# Fitting a minibinder to the loops of an archaeal uL30-like protein

An arginine sits on a loop of the target, just ahead of a leucine, a histidine and a pair of prolines, and offers its positive charge to an approaching helix. The target is an archaeal protein containing the ferredoxin-like fold domain of the large ribosomal subunit protein uL30 family. The binder is a helical miniprotein of 87 residues.

Target sequence: MNKLVGVVRIRGTVNVRHDTAETLKRLRLKRVNNCTILKVSKDYEGMLKTCNNYVAYGELDEEVLDKLLKKAGAEADAKKVASGEYDMKKLKELMPVRLHPPTHGYKSTKLGYKQGGDLGYMGSDINKLIKRMI

Starting binder: SRIEKRILRLLKKAFRLTRKSKKYSKKQIQMALQILEEIQYLGADVEDKKLMDNVQDLEDMIDAQDVKNVKDMLKMLIRRYKRIVAQ

Modelled complex:
Amino acid sequence: MNKLVGVVRIRGTVNVRHDTAETLKRLRLKRVNNCTILKVSKDYEGMLKTCNNYVAYGELDEEVLDKLLKKAGAEADAKKVASGEYDMKKLKELMPVRLHPPTHGYKSTKLGYKQGGDLGYMGSDINKLIKRMI
Amino acid sequence: SRIEKRILRLLKKAFRLTRKSKKYSKKQIQMALQILEEIQYLGADVEDKKLMDNVQDLEDMIDAQDVKNVKDMLKMLIRRYKRIVAQ
């Protein structure tokens, strides 16, 4: 299934390399706790690798996607967006979703997900994180 | 609570930092955004969604040089938090 990916910015910009800063800008991740929704492509995969030390990301389930769309002011439901019926260019214009900080905070903004922190790819666990941020 | 008193102190600090300006310098913006970020995390701890939404609007207003609306919103939030702390 071609699920959409949620990307949450979790580290600030102090001493960020130029290419990483530009990539965060292109993803519309201006501030910590901003979230963007994207349909994965080779270009986005490269961008996520470039930002790996600044973001948490993973595949969105239908419930979380719907909540993000509502918060962004998009009136399409998650089924419509996931099926490709919604114009992804219009969705990008609504990004970022300004999430609140997660209740009880992040585990660690300095360690990767596999190391017990929050950085990088976390698969479906991104949904648990985003639910604490709505 | 202790967290709510801290929020009030930080709101007052942001107001003092920005109240006299007609246009914010880059340094003022950086300092104000740092204060507002801390308020966001404290707001999450007390589950005050209205505060967190208002602070996100403040961040955008500061970047947009919307000096009057920044002042008005900080005054409103300070008034609101004085009442909360007094309870």

All structures and binding outcomes described here are computed, and none has been measured. Each candidate is made from and compared with the working design, the best one found up to that point.

## Helix 3 and the neighboring face of helix 2

Binder D60, on helix 3, forms salt bridges with target R31 and R98. What happens when D60→N keeps its shape but removes its charge?

Prediction: The candidate underperforms by a wide margin in silico and is dropped. It cannot be placed reliably on the target, so its contacts are unknown. The charge probably helps anchor the helix against the arginines.

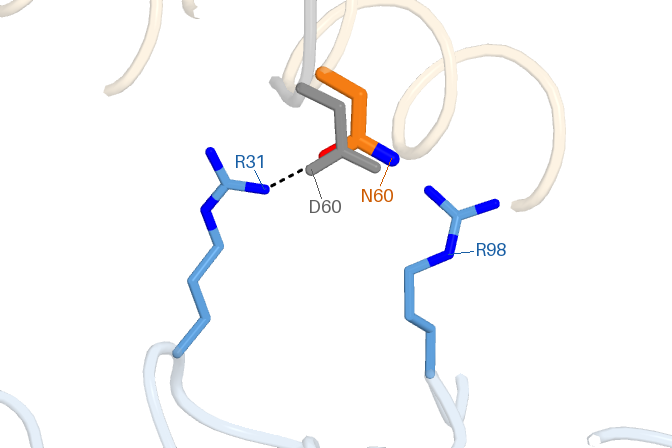
D60→N beside target R31 and R98, with the old side chain in gray, the new one in orange and target residues in blue. Throughout, dashed lines are the polar contacts of just the one model drawn; some don't hold up in repeat predictions, and the text doesn't count them.

On helix 2, binder Y41 rests against target P101. How does the design fare with Y41→A?

Prediction: This change is expected to reduce affinity, and tyrosine stays. Alanine only grazes P101, presumably because a methyl group cannot cover the proline as an aromatic ring can.

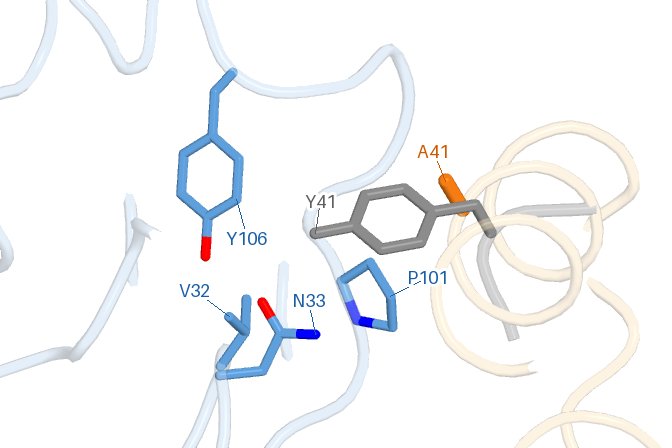
Y41→A, shown with target V32, N33, P101 and Y106.

Binder E59 lies against target R31, making a salt bridge and a backbone hydrogen bond with it. What does neutralizing it with E59→Q do?

Prediction: The candidate performs about the same in silico and is not adopted. Glutamine keeps the packing and the backbone bond, while binder Q56 gains a hydrogen bond to the target R98 backbone. This particular salt bridge appears dispensable.

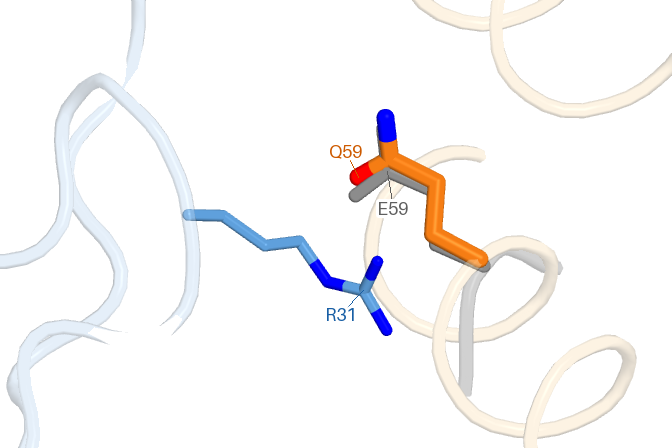
E59→Q next to target R31.

Binder Q56 leans on target R98, makes a backbone hydrogen bond with it, and also hydrogen-bonds to the backbone of target L99. What follows from adding a charge with Q56→E?

Prediction: A large loss of affinity is expected, so the change is discarded. No dependable binding arrangement emerges. One possible reason is that glutamine can donate a hydrogen bond to a backbone carbonyl, whereas charged glutamate cannot.

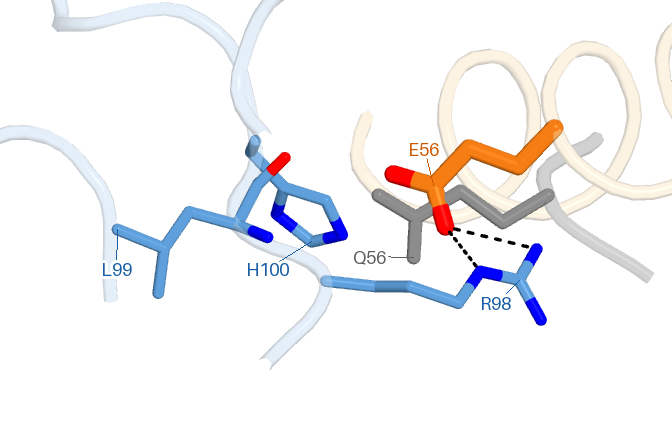
Q56→E alongside target R98, L99 and H100.

Binder D57 forms a salt bridge with target R98. How does D57→H compare?

Prediction: Histidine underperforms in silico, and aspartate remains. The new side chain makes no lasting contact with the target, likely because a mostly neutral ring offers the arginine little attraction.

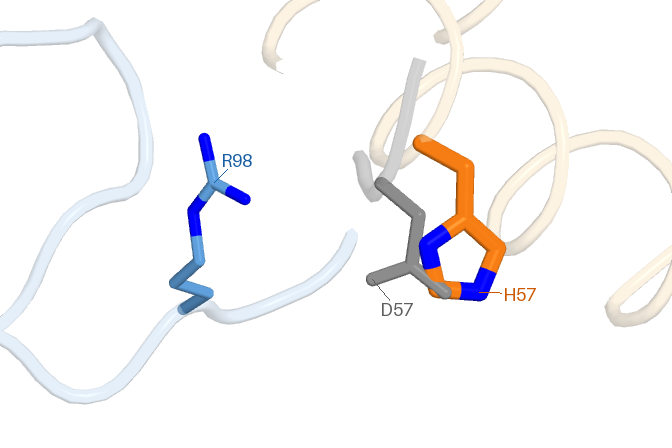
D57→H near target R98.

On helix 2, binder E37 has no stable target contact, while A44 sits against target P101. What comes of E37→P/A44→F?

Prediction: The pair is expected to reduce affinity sharply and is left behind. The model finds no convincing placement for the binder. Proline may distort the helix, or phenylalanine may crowd the target loop, but this candidate cannot separate the effects.

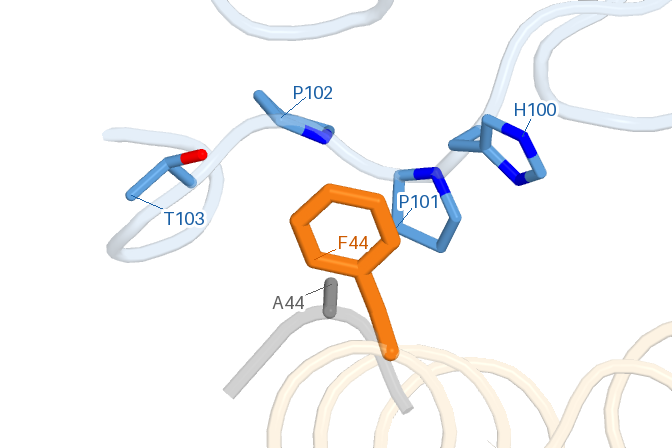
A44→F with target H100, P101, P102 and T103.

Return to binder Y41 and its contact with target P101. What if Y41→N puts a small polar group there?

Prediction: This candidate underperforms in silico and is set aside. Like alanine, asparagine hardly reaches P101, which suggests that polarity is no substitute for the size of the ring.

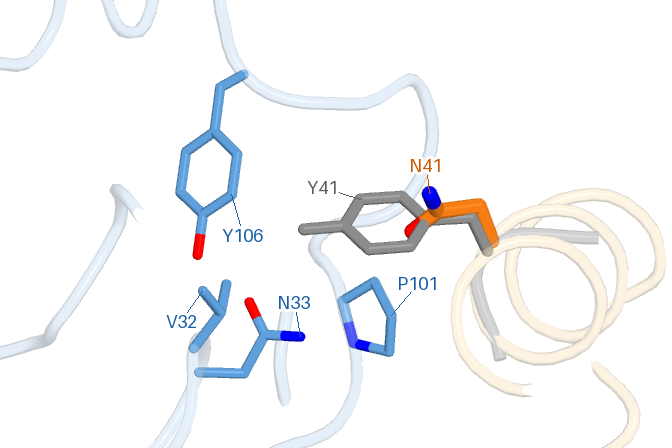
Y41→N among target V32, N33, P101 and Y106.

Aromatic rings can stack against arginine. What happens when D57→W replaces this binder aspartate's salt bridge to target R98 with a large ring?

Prediction: Affinity is expected to fall, so the working design stands. Tryptophan finds no steady partner, although binder E59 now pairs with R98. As with histidine, losing the charge at position 57 is a plausible cause.

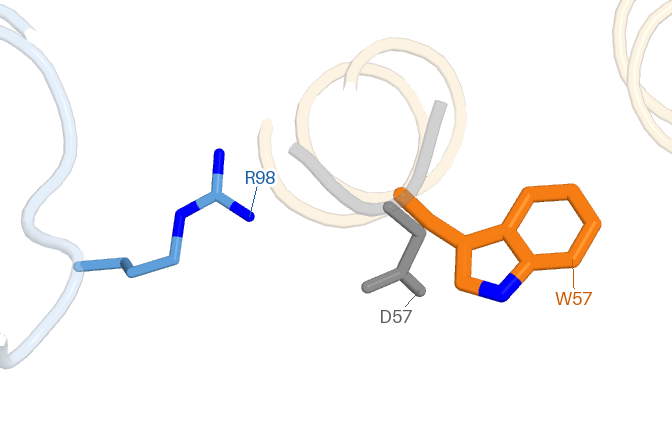
D57→W beside target R98.

Binder A44 touches target P101, while Q56 engages target R98 and the L99 backbone. What results from shrinking one and enlarging the other with A44→G/Q56→Y?

Prediction: The pair outperforms the starting binder in silico and becomes the working design. G44 makes a backbone-to-backbone hydrogen bond with target H104. Y56 preserves the R98 and L99 contacts and adds a hydrogen bond to the target V32 backbone.

The contacts of helix 2 also shift. Binder Q34 meets target V14, and binder E37 meets target G12 and bonds to the T13 backbone. Binder Q40 and Y41 stop packing against target P101, and binder D60 loses its bridge to target R31. Glycine may permit a closer approach, while tyrosine may reach farther and still donate a hydrogen bond, but neither can be credited alone.

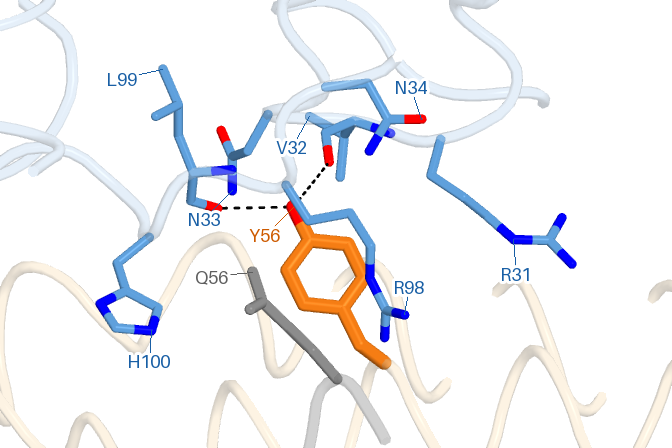
Q56→Y surrounded by target R31, V32, N33, N34, R98, L99 and H100.

## Around the target's T13 and P101 loops

Binder E37 now nestles against target G12 and V32 and hydrogen-bonds to the T13 backbone. What is the effect of E37→Q?

Prediction: The change is expected to reduce affinity greatly, and glutamate is retained. Glutamine holds on to V32 alone. Binder Y56 loses its bond to target V32 while gaining packing against L99, and binder E59 bridges to target R98. The carboxylate is probably the better acceptor for the loop's backbone NH.

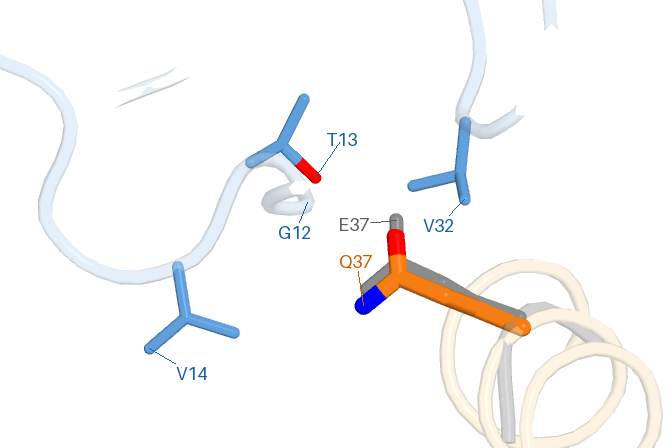
E37→Q with target G12, T13, V14 and V32.

Binder Q34 lies against target V14. How does Q34→M, similar in length but nonpolar, fare?

Prediction: Methionine is expected to enhance affinity and joins the working design. It still touches V14, and its hydrophobic chain likely suits valine better than an amide does. Binder Y56 gains packing against target R31 and a bond to the N33 backbone, while losing its backbone bond to R98. Binder E59 gains a backbone bond to target R31.

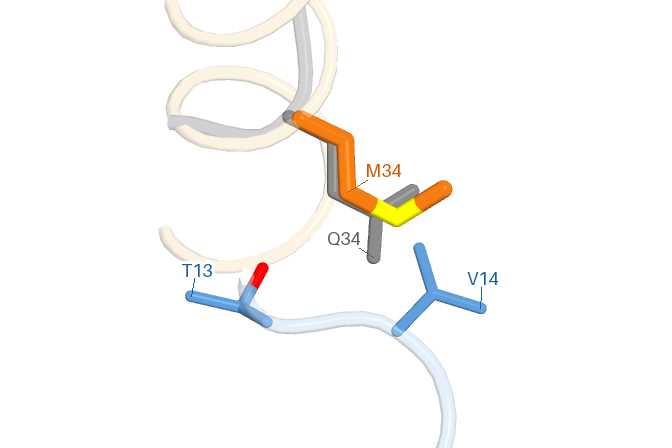
Q34→M beside target T13 and V14.

Binder M52, on helix 3, covers target H100 and P101. What does exchanging one hydrophobic residue for another, M52→I, bring?

Prediction: Isoleucine underperforms badly in silico and is rejected. It touches the same residues, so the local contacts do not explain the result. Elsewhere, binder Y41, G44 and K49 lose hydrogen bonds to the backbones of target G12, H104 and I134, respectively, while binder E59 bridges to target R98. The shorter, branched side chain may change how the whole binder sits.

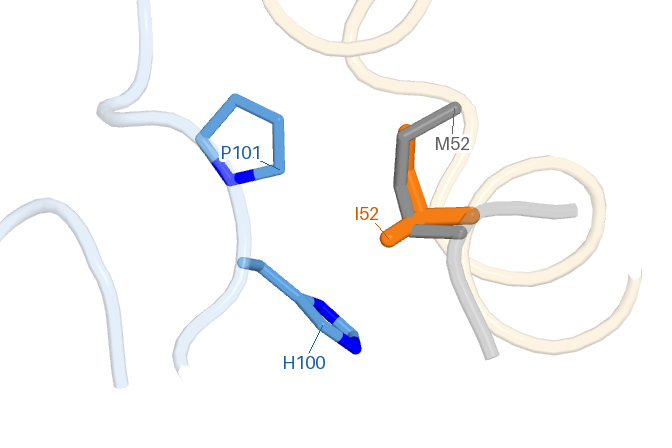
M52→I against target H100 and P101.

Binder Q40 only brushes target N33 and P101. What happens with Q40→M?

Prediction: Expected affinity drops steeply, so glutamine stays. Methionine packs against P101, but binder E37 loses its packing with target G12 and its bond to the T13 backbone, and binder Y41 loses its bond to the G12 backbone. The new contact may draw helix 2 away from that loop.

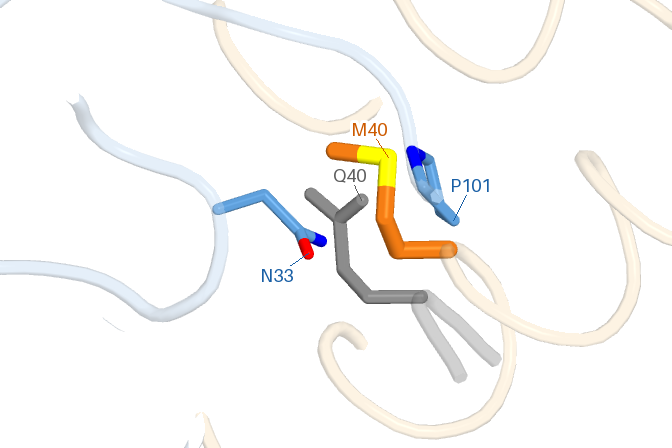
Q40→M near target N33 and P101.

## The rim of the interface and beyond

Binder L33 makes only glancing contact with target R31. How does moving its branch point, L33→I, play out?

Prediction: The candidate outperforms the working design in silico and replaces it. Isoleucine settles against R31, and binder E37 gains packing with target T13. Binder Y56 gives up its R31 packing and N33 backbone bond, and binder D57 loses its bridge to target R98. A closer fit along this part of helix 2 may outweigh those losses.

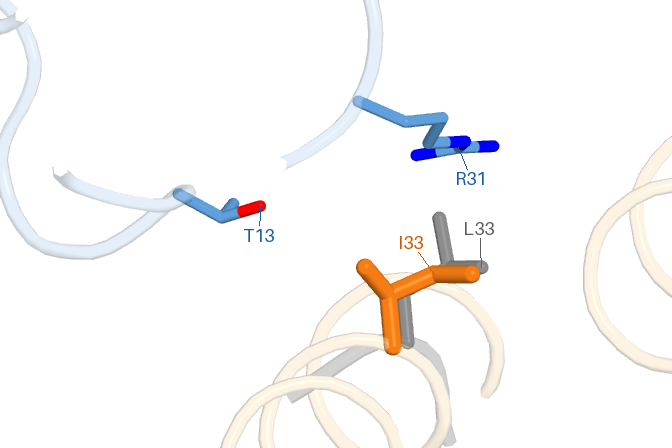
L33→I with target T13 and R31.

Binder Q40 now skims target V32, N33 and P101, while binder M61 has no consistent target contact. What should we expect from Q40→M/M61→W?

Prediction: Together they underperform heavily in silico, and neither is kept. M40 presses on P101, and W61 finds no stable partner. Binder E59 gains a bridge to target R31, but binder Y41 and G44 lose their bonds to the target G12 and H104 backbones. Those losses may explain the result, though either change could be responsible.

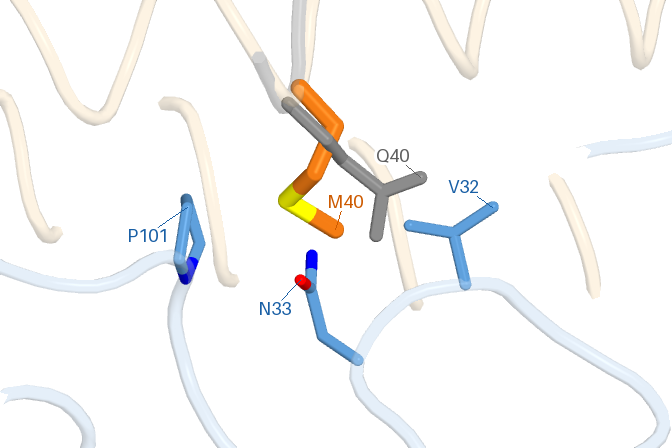
Q40→M, from the paired change, with target V32, N33 and P101.

What does Q40→M do alone in this working design, starting from the same faint contacts with target V32, N33 and P101?

Prediction: It is expected to reduce affinity severely and is not carried forward. Methionine again meets P101, while binder I33 and E37 lose packing with target R31 and T13, respectively. Binder Y41 loses its bond to target G12, as in every M40 candidate. The decline therefore does not require W61, and probably reflects a displaced helix 2.

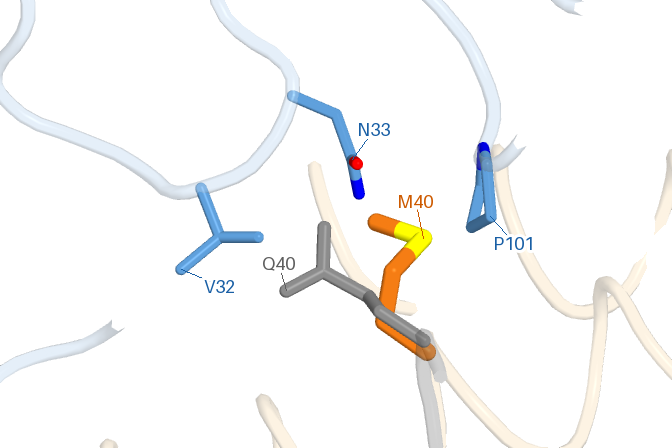
Q40→M alone, with target V32, N33 and P101.

Binder K5, on helix 1, has no persistent contact with the target. What does K5→R do?

Prediction: Expected affinity is essentially unchanged, and lysine stays. Arginine also makes no steady contact, although binder Y56 regains its backbone bond to target R98. Keeping the same charge away from the interface presumably disturbs little.

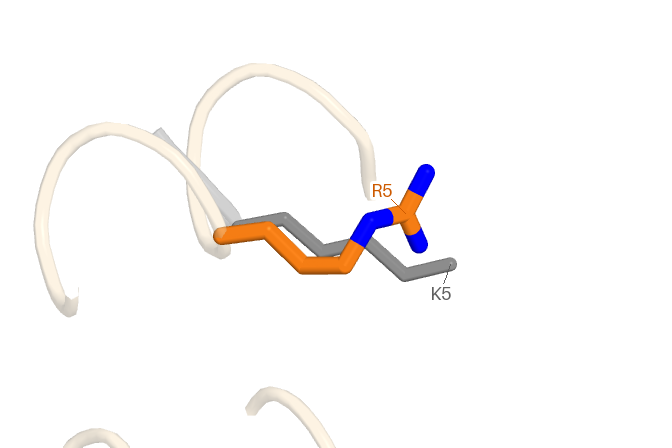
K5→R, with no target residue near enough to be drawn.

## The interface as a whole

The best design carries L33→I/Q34→M/A44→G/Q56→Y. It far outperforms the starting binder in silico, and its interface is predicted with confidence.

Final binder: SRIEKRILRLLKKAFRLTRKSKKYSKKQIQMAIMILEEIQYLGGDVEDKKLMDNVYDLEDMIDAQDVKNVKDMLKMLIRRYKRIVAQ

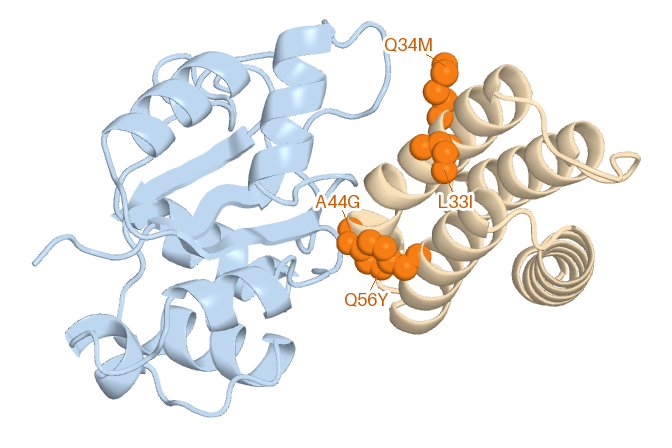
The final complex, with the target in pale blue, the binder in pale orange and the side chains that differ from the start as orange spheres.

What does this target want from a binder? On helix 2, the predictions favor hydrophobic I33 and M34 against target R31 and V14, and a carboxylate at position 37 to hydrogen-bond with target T13. They favor tyrosine over small residues at 41, a comparison made only in the starting design. In the final model, that tyrosine bonds to the target I10 and G12 backbones and lies against V32, Y106 and T109.

Binder G44 and Y56 are favored as a pair, bonding to the target backbone at H104, V32 and L99. Helix 3 also does best with flexible methionine at 52, over target H100 and P101, and an acid at 60 facing target R98. Aspartate beats histidine and tryptophan at 57, although its salt bridge later disappears, while the charge at 59 appears optional. Binder K49 and D53 meet target H100, and binder D63 pairs with target K30 and R31, but their importance is untested.

The predictions argue against neutralizing binder positions 37 or 60, or placing glutamate at 56, isoleucine at 52 or methionine at 40. They also disfavor proline at 37 combined with phenylalanine at 44. Overall, they favor side chains that add packing while preserving the binder's hydrogen bonds to the backbone of the target's G12 and H104 loops.